A binder for this site on a Xanthomonadaceae histidine kinase faces mixed chemistry: a cluster of carboxylates, costly to strip of water, lies beside aromatic and aliphatic side chains displayed on β-strands. Here a 121-residue nanobody was mutated against that surface, each design being built on the running best. All structures and effects on binding were computed, and none was measured.

Target sequence: MDRGDAARAEPDANASKAGDARIRQQLDALGYKYQVDEDGDFVLTFGLDGDRSQMAYVLSSTQSYGKLQVREVWSPGYRAADQDFPADVANRLLEDSHLSKMGGWVKQDGVAVFVVKLDAGAAQDDLDDAIDYVVRAADQMEAVLTPGKDEF

Starting nanobody: QVQLVETGGGLVQPGGSLRLSCTASGFTSIFAIMNWVRQAPGKGLEWLSGITILGGNTYYADSVKGRFTISRDNAKNTLYLQMNSLQPDDTAVYFCARVSLKGLSSDNTYWGQGTQVTVSS

Predicted structure:
Amino acid sequence: MDRGDAARAEPDANASKAGDARIRQQLDALGYKYQVDEDGDFVLTFGLDGDRSQMAYVLSSTQSYGKLQVREVWSPGYRAADQDFPADVANRLLEDSHLSKMGGWVKQDGVAVFVVKLDAGAAQDDLDDAIDYVVRAADQMEAVLTPGKDEF
Amino acid sequence: QVQLVETGGGLVQPGGSLRLSCTASGFTSIFAIMNWVRQAPGKGLEWLSGITILGGNTYYADSVKGRFTISRDNAKNTLYLQMNSLQPDDTAVYFCARVSLKGLSSDNTYWGQGTQVTVSS
């Protein structure tokens, strides 16, 4: 590998971010393929049964609440046609959130996103479980709410 | 590698119209708002309008509501600002900006270099 020191590479104002180093190491150890997007977040795409696929995001930034440092794992599962969710969809998402073991649905503008929150220092296997959970939860809900679509 | 490039600025008479474009490249996140922001001579930045990438929601500052229209063309990865009924106090450099919706930090904003709009007789 020919990675040089800082003298060989100079970042520009819009240079790509590297992403959180701990998460990168964990994803590499798990053998996952991913991209690091312009925000420094990890974007993964999984192949699922029936030629379906599903994306997930592992956010590099963490949130503080008291002593807790929180990492978020996201997967989108529904997009509204007109920015508001129909009432039956919104109620279904809330009911699914109640039944879910480790996360819930949030509305990000016109998109329903399944979110798992875990300790920022979580072990590799805990991160792996969170990624698996959001991918399955979002894909299953997408299949229910918009049969025949695989938008995410 | 990400880039935002504004075009379409120029000189226009009061009451006239212009359409600005902002072409984005290299962005992969679907969780973002594209914005138009301007800076008049000697003034600070003024947010004008925003549009979400997936949801199609649009937002406007009171100062431009009814006169300016934000839109986008997903096939061209291009954001537009249609500006009607332009007044001399609309003279400014106009920037597009992309703000991440995923982070709670404001550090995830990317800016274009801007395009000059001048409204005068």
């Amino acid at each position: 590998m020919d990675r040089g020191d800082a003298a060989r590479a100079e970042p520009d104002a819009n240079a790509s971010k590297a992403g959180d180093a701990r998460i990168r190491q964990q994803l590499d150890a798990l053998g996952y393929k991913y991209q690091v997007d312009e925000d420094g977040d990890f974007v993964l795409t999984f192949g699922l049964d029936g030629d379906r696929s599903q994306m997930a995001y592992v956010l590099s930034s963490t949130q503080s609440y008291g002593k807790l440092q929180v990492r978020e794992v996201w997967s989108p599962g529904y997009r509204a046609a007109d920015q508001d969710f129909p009432a039956d969809v919104a109620n279904r998402l809330l009911e699914d959130s109640h039944l879910s073991k480790m996360g819930g649905w949030v509305k990000q503008d016109g998109v329903a996103v399944f979110v798992v929150k875990l300790d920022a220092g979580a072990a590799q296997d805990d991160l792996d479980d969170a990624i698996d959970y959001v991918v399955r939860a979002a894909d299953q809900m997408e299949a229910v709410l918009t049969p025949g679509k695989d938008e995410f | 590698q990400v880039q935002l490039v504004e075009t379409g600025g120029g000189l226009v008479q009061p009451g006239g119209s212009l359409r600005l474009s902002c072409t984005a490249s290299g962005f992969t996140s679907i969780f973002a708002i594209m914005n138009w922001v301007r800076q008049a001579p000697g003034k600070g930045l003024e947010w004008l309008s925003g549009i979400t990438i997936l949801g199609g929601n649009t937002y406007y500052a009171d100062s431009v509501k009814g006169r300016f229209t934000i839109s986008r063309d997903n096939a061209k990865n291009t954001l537009y600002l249609q500006m009607n009924s332009l007044q001399p106090d609309d003279t400014a450099v106009y920037f597009c900006a992309r703000v991440s919706l995923k982070g709670l930090s404001s550090d995830n904003t990317y800016w274009g270099q801007g395009t000059q709009v001048t409204v005068s007789s």

Numbering is sequential along each chain and follows no antibody scheme.

## Design 1: I30L and Y110H

The I30L and Y110H variant was predicted to bind far less favorably than the starting nanobody. Ile30 in CDR1 had only grazed the target, whereas Tyr110 in CDR3 had rested against target Asn14 and Glu38 and hydrogen-bonded to the Glu38 backbone. The variant could not be placed reliably, and neither mutation could be singled out.

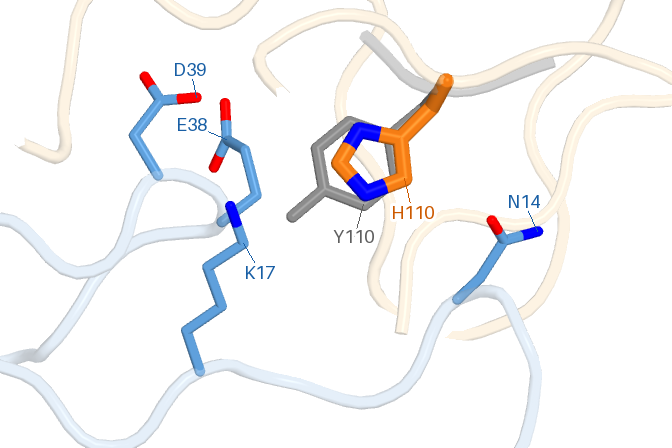
Y110H, overlaid on the earlier pose, with the old side chain gray, the new one orange, and target Asn14, Lys17, Glu38 and Asp39 blue. The close-ups each come from a single predicted structure, whose polar contacts are dashed; the text goes by what most predictions agree on, which may be fewer bonds.

## Design 2: L54T and L101F

Together, L54T and L101F appeared highly detrimental to predicted binding. Leu54 in CDR2 had lain against target Arg79 and Val111, while Leu101 in CDR3 had skimmed target Trp74, Gln108 and Asp109. Threonine may have sacrificed nonpolar contact, or phenylalanine may have crowded the interface, but no dependable pose emerged to tell.

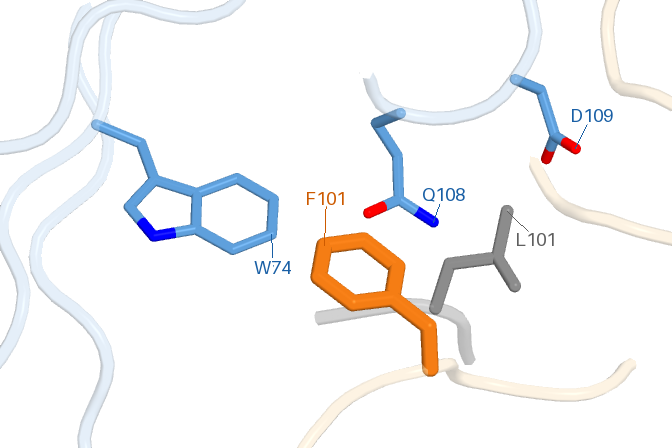
L101F, overlaid on the earlier pose, near target Trp74, Gln108 and Asp109.

## Design 3: G55A

G55A was predicted to be an affinity-enhancing change, and it became the running best. In CDR2, glycine had brushed target Gln83, and alanine instead brushed target Arg79 and Asp109. Such light contacts hardly explain the gain, though alanine may have steadied the loop by restricting its backbone.

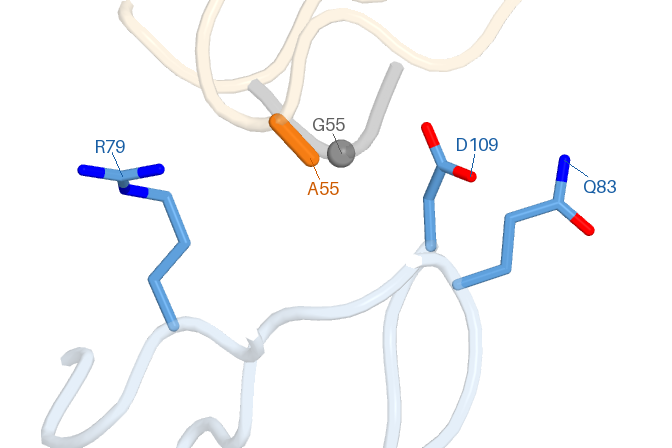
G55A beside target Arg79, Gln83 and Asp109.

## Design 4: T52S, L104Q and D107N

As a result of T52S, L104Q and D107N, predicted affinity was lost. Ser52 in CDR2 kept threonine's hydrogen bond to target Asp109 but not its packing. In CDR3, Gln104 only grazed target Gln63, where leucine had packed, and position 107 stayed marginal to target Lys17. Looser packing plausibly outweighed contacts gained elsewhere, although the mutations were not separated.

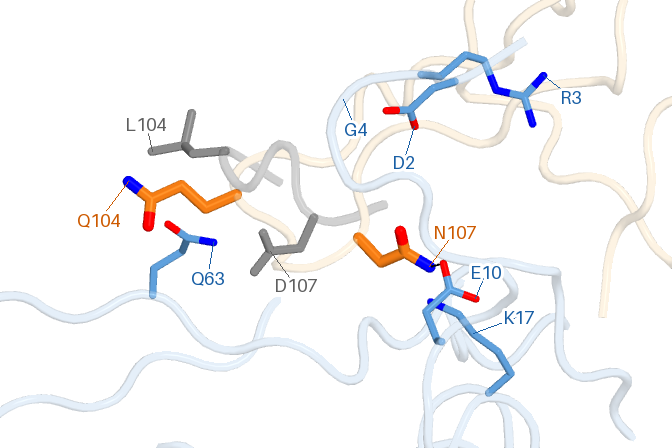
L104Q and D107N with nearby target residues, including Lys17 and Gln63.

## Design 5: G26N, F27Y and K102H

The G26N, F27Y and K102H variant was modelled as binding far less favorably than the running best. In CDR1, Gly26 had skirted target Glu38 and Phe27 had leaned on it. Lys102 in CDR3 had formed salt bridges with target Asp37, Asp39 and Asp41, which a shorter, mostly neutral histidine would struggle to replace. With the pose unresolved, that remained a suspicion.

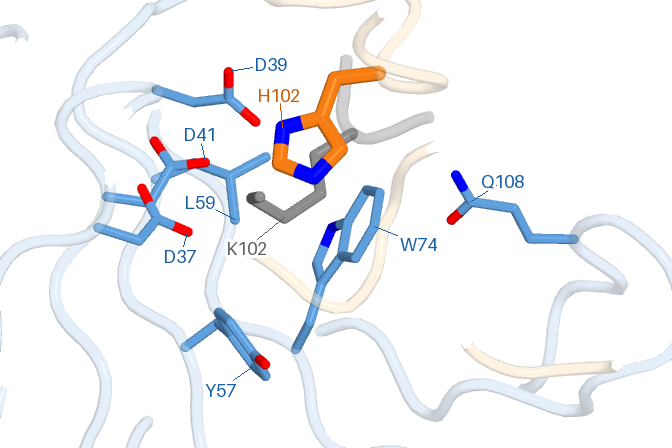
K102H among target Asp37, Asp39, Asp41, Tyr57, Leu59 and Trp74.

## Design 6: K102N

K102N alone appeared severely detrimental to computed binding. Asparagine retained contact with target Trp74 but lost the salt bridges and the packing against target Asp41, Tyr57 and Leu59. Lysine seems to suit both sides of this site, its methylenes crossing nonpolar surface to deliver a positive charge to the carboxylates.

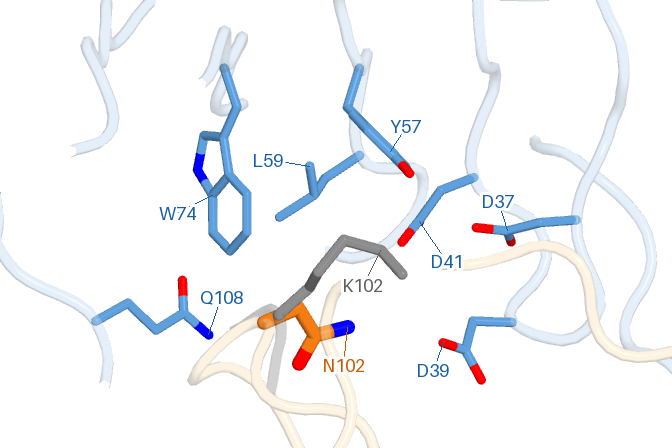
K102N among target Asp37, Asp39, Asp41, Tyr57, Leu59 and Trp74.

## Design 7: N108R

N108R was an essentially affinity-neutral change in the model and was not kept. This CDR3 residue still lay against target Asp39 but gave up its hydrogen bond to target Lys17. Binder Tyr110 gained a hydrogen bond to Asp39, while binder Leu104 slipped off target Gln63, so gains and losses may have cancelled.

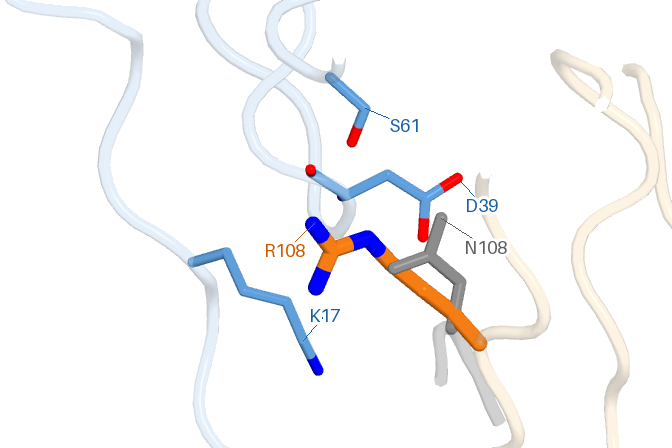
N108R near target Lys17, Asp39 and Ser61.

## Design 8: N57G and R98K

With N57G and R98K, much predicted affinity was lost. Asn57 in CDR2 had contacted target Gln83, and Arg98 in CDR3 had formed a salt bridge with target Glu38. Glycine removes a side chain, while lysine keeps arginine's charge with less reach. Either could have mattered, and the variant's placement was too uncertain to decide.

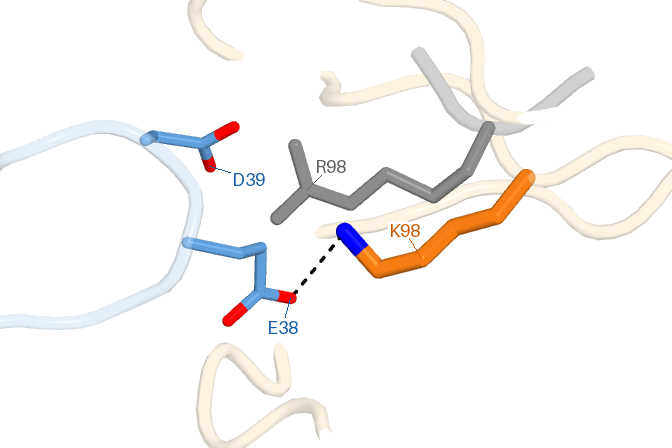
R98K beside target Glu38 and Asp39.

## Design 9: L54I, D107R and Y110F

The L54I, D107R and Y110F variant was predicted to bind more favorably and became the running best. In a shifted pose, Ile54 kept leucine's contacts with target Arg79 and Val111 and added Asp109, which also hydrogen-bonded to the binder backbone at 53 and 54. Phe110 lost tyrosine's hydrogen bond but rested against target Asn14 and Glu38. Arg107 found no stable partner, where aspartate had grazed target Lys17. A better-seated CDR2 may explain the gain, but this design isolated no mutation.

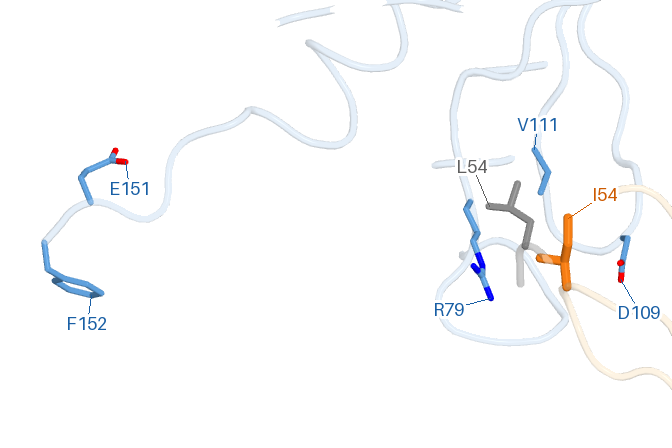
L54I with target Arg79, Asp109, Val111 and Phe152.

## Design 10: T28K and T52M

T28K with T52M appeared detrimental to predicted binding. Lys28 in CDR1 preserved the backbone hydrogen bond to target Glu38 and added contact with target Gln35 and Asp37. Met52 still touched target Asp109 but lacked threonine's hydrogen bond. The pose shifted, and the backbone bonds from binder Ile53 and Ile54 to Asp109 also went, suggesting a weakened CDR2 hold.

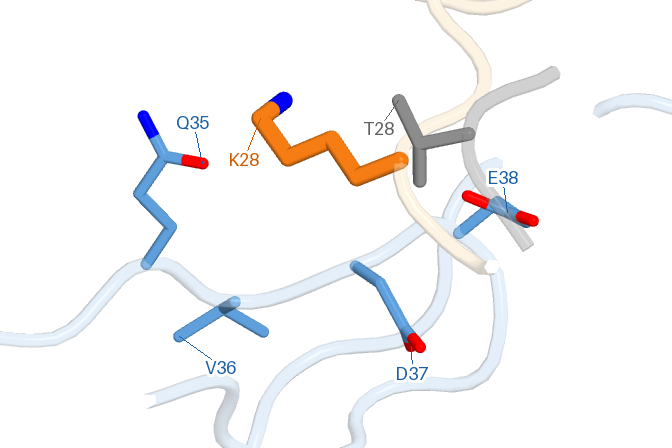
T28K alongside target Gln35, Val36, Asp37 and Glu38.

## Design 11: T52H

T52H was computed to be an affinity-reducing change. Like threonine, histidine both hydrogen-bonded to target Asp109 and packed against it, so the local contacts do not explain the result. Binder Lys102 lost contact with target Leu59, perhaps because the larger ring disturbed the fit at a distance.

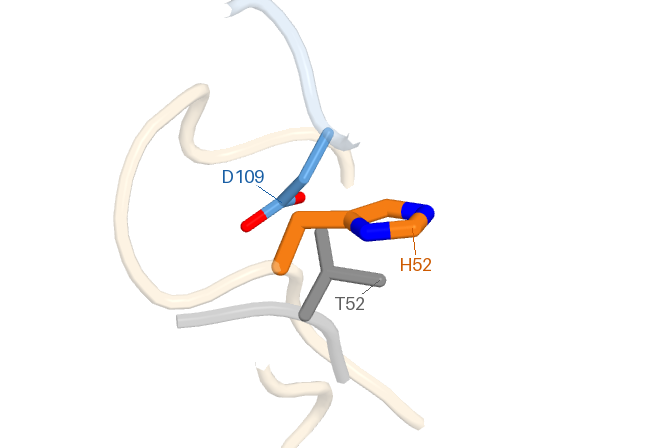
T52H beside target Asp109.

## Design 12: F27D, I54H and G56S

As a result of F27D, I54H and G56S, predicted affinity fell sharply, and no trustworthy pose remained. Asp27 put a negative charge where phenylalanine had met target Glu38. His54 placed a polar ring where isoleucine had fitted against target Arg79, Asp109 and Val111, while Gly56 in CDR2 had been peripheral. Repulsion and poor fit are both plausible causes.

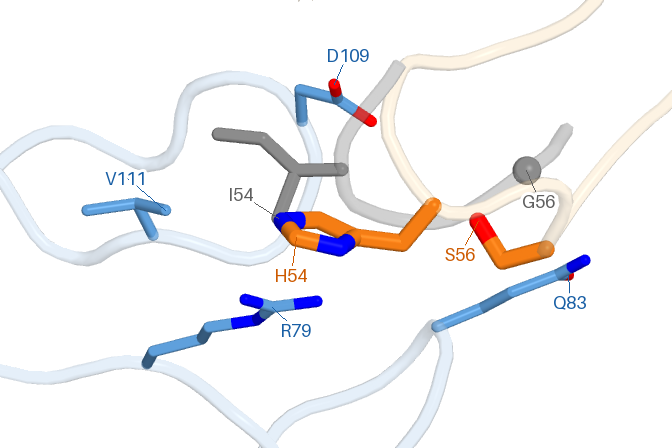
I54H and G56S, overlaid on the earlier pose, near target Arg79, Gln83, Asp109 and Val111.

## Design 13: N57D, R98Q and F110P

The N57D, R98Q and F110P variant was computed to bind far less favorably than the running best, with no reliable placement. Binder Asn57 had hydrogen-bonded to target Gln83, binder Arg98 had paired with target Glu38, and binder Phe110 had covered target Asn14 and Glu38. Removing a cation and an aromatic ring while adding an acid probably suited this acidic surface poorly.

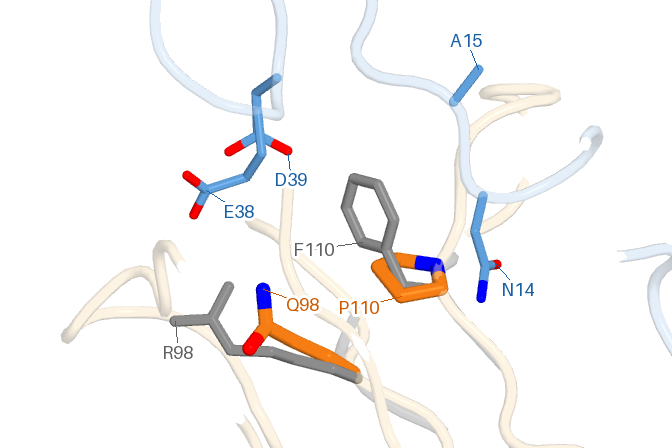
F110P and R98Q, overlaid on the earlier pose, near target Asn14, Ala15, Glu38 and Asp39.

## Design 14: T28Y

T28Y appeared strongly detrimental to modelled binding. The backbone hydrogen bond from position 28 to target Glu38 vanished, leaving only a glancing contact. Binder Phe27 moved from Glu38 onto target Gln35, Val36 and Asp37, and CDR2 lost contacts too. The bulky ring probably pushed CDR1 out of register.

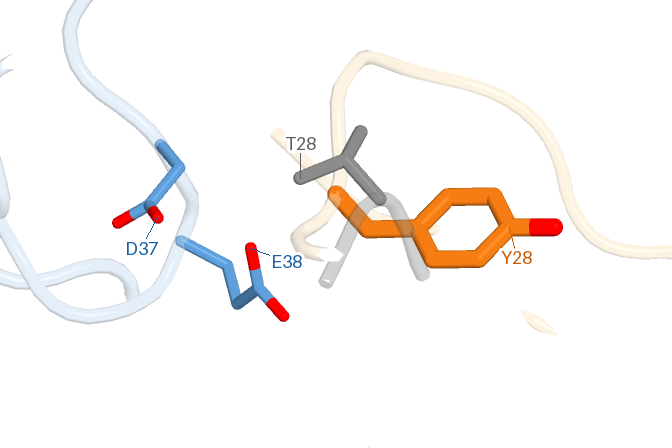
T28Y beside target Asp37 and Glu38.

## Design 15: F31T

F31T was predicted to be a strongly affinity-reducing change. Phe31 in CDR1 had nestled among target Tyr57, Trp74, Gln108, Val111 and Val113. In a shifted pose, threonine hydrogen-bonded to Gln108 and touched target Asp109 and Val111, but no longer reached the aromatics or Val113. New polar contacts apparently could not replace burial of the ring.

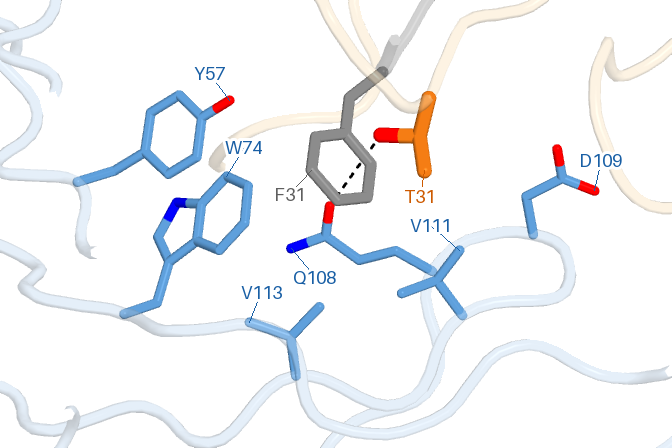
F31T among target Tyr57, Trp74, Gln108, Asp109, Val111 and Val113.

## Design 16: S106P and N108K

Through S106P and N108K, predicted affinity was gained, giving a new running best. In CDR3, Ser106 had hydrogen-bonded to target Ser61, and Asn108 had engaged target Lys17 and Asp39, yet neither replacement held a lasting contact. Instead the pose shifted, with binder Arg98 adding a salt bridge to target Asp39 and binder Ser105 a hydrogen bond to target Gln63, while contacts with target Asn14 lapsed. The benefit was probably indirect, perhaps through a reshaped loop.

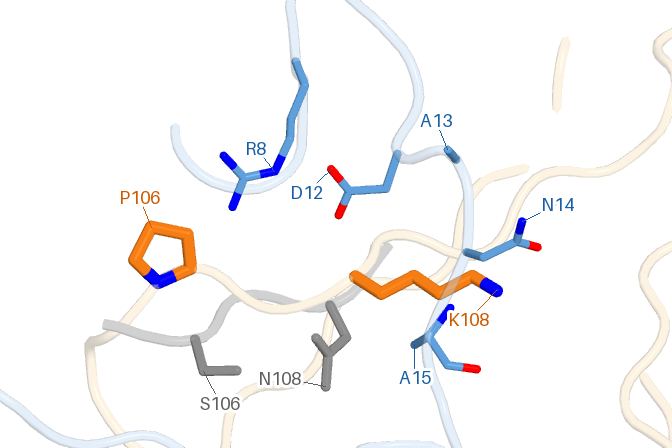
N108K and S106P, with the old binder overlaid on the new pose, near target Arg8, Asp12, Ala13, Asn14 and Ala15.

## Design 17: I54L

The I54L reversion was predicted to bind less favorably than the running best. Leucine kept contact with target Val111 and made backbone hydrogen bonds to target Arg79 and Asp109, but stopped packing against those two residues. Binder Ile53 also lost its backbone bond to Asp109. This isolated a preference for isoleucine, whose β-branch may help seat the loop.

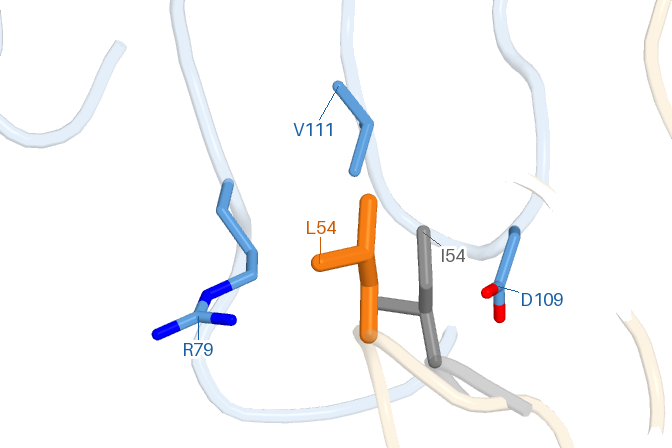
I54L with target Arg79, Asp109 and Val111.

## Design 18: L104V

L104V appeared largely inconsequential for predicted binding and was not kept. Valine met target Gln63 as leucine had. Binder Ile53 and Ser105 lost hydrogen bonds while binder Leu101 gained contact with target Gln108, apparently a roughly even exchange.

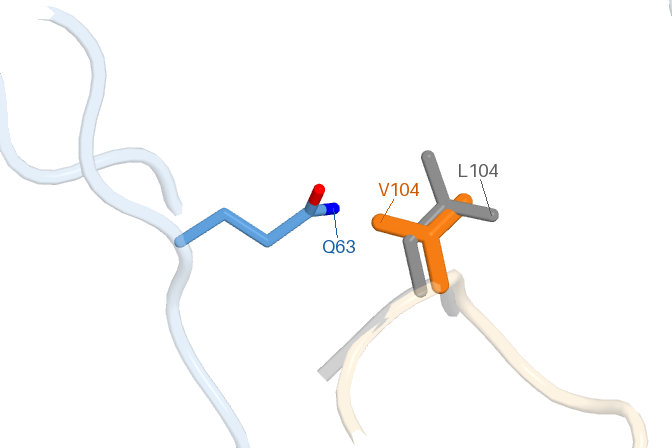
L104V beside target Gln63.

## What the target wants

The best overall was design 16, carrying L54I, G55A, S106P, D107R, N108K and Y110F. It was predicted to bind far better than the starting nanobody, with a confidently modelled interface.

Final nanobody: QVQLVETGGGLVQPGGSLRLSCTASGFTSIFAIMNWVRQAPGKGLEWLSGITIIAGNTYYADSVKGRFTISRDNAKNTLYLQMNSLQPDDTAVYFCARVSLKGLSPRKTFWGQGTQVTVSS

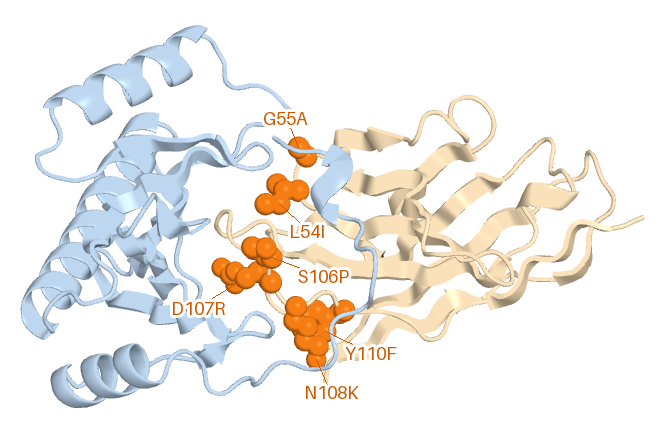
The final complex, with the target pale blue, the binder pale orange and side chains that differ from the start as orange spheres.

The predictions favor long cationic side chains in CDR3 facing the target's acidic cluster. The clearest case is binder Lys102, bridging to target Asp37, Asp39 and Asp41. In the final model, binder Arg98 also paired with target Glu38 and Asp39, and binder Arg107 with target Asp41. Placement seems to matter, since arginine at 108 brought no gain. For the target's hydrophobic patch around Tyr57, Trp74 and Val113, the predictions favor an aromatic ring at binder position 31.

In CDR2 they favor threonine at 52, isoleucine at 54 and alanine at 55, with the backbone hydrogen-bonded to target Asp109. Around target Glu38, the favored binder has a compact residue at 28 and aromatic rings at 27 and 110, while position 104 accepts leucine or valine. The predictions argue against shortening and neutralizing Lys102, shrinking Phe31, enlarging Thr52 or placing a bulky aromatic at 28. Replacing Phe27 or Arg98 also looks risky, though those were changed only alongside other mutations.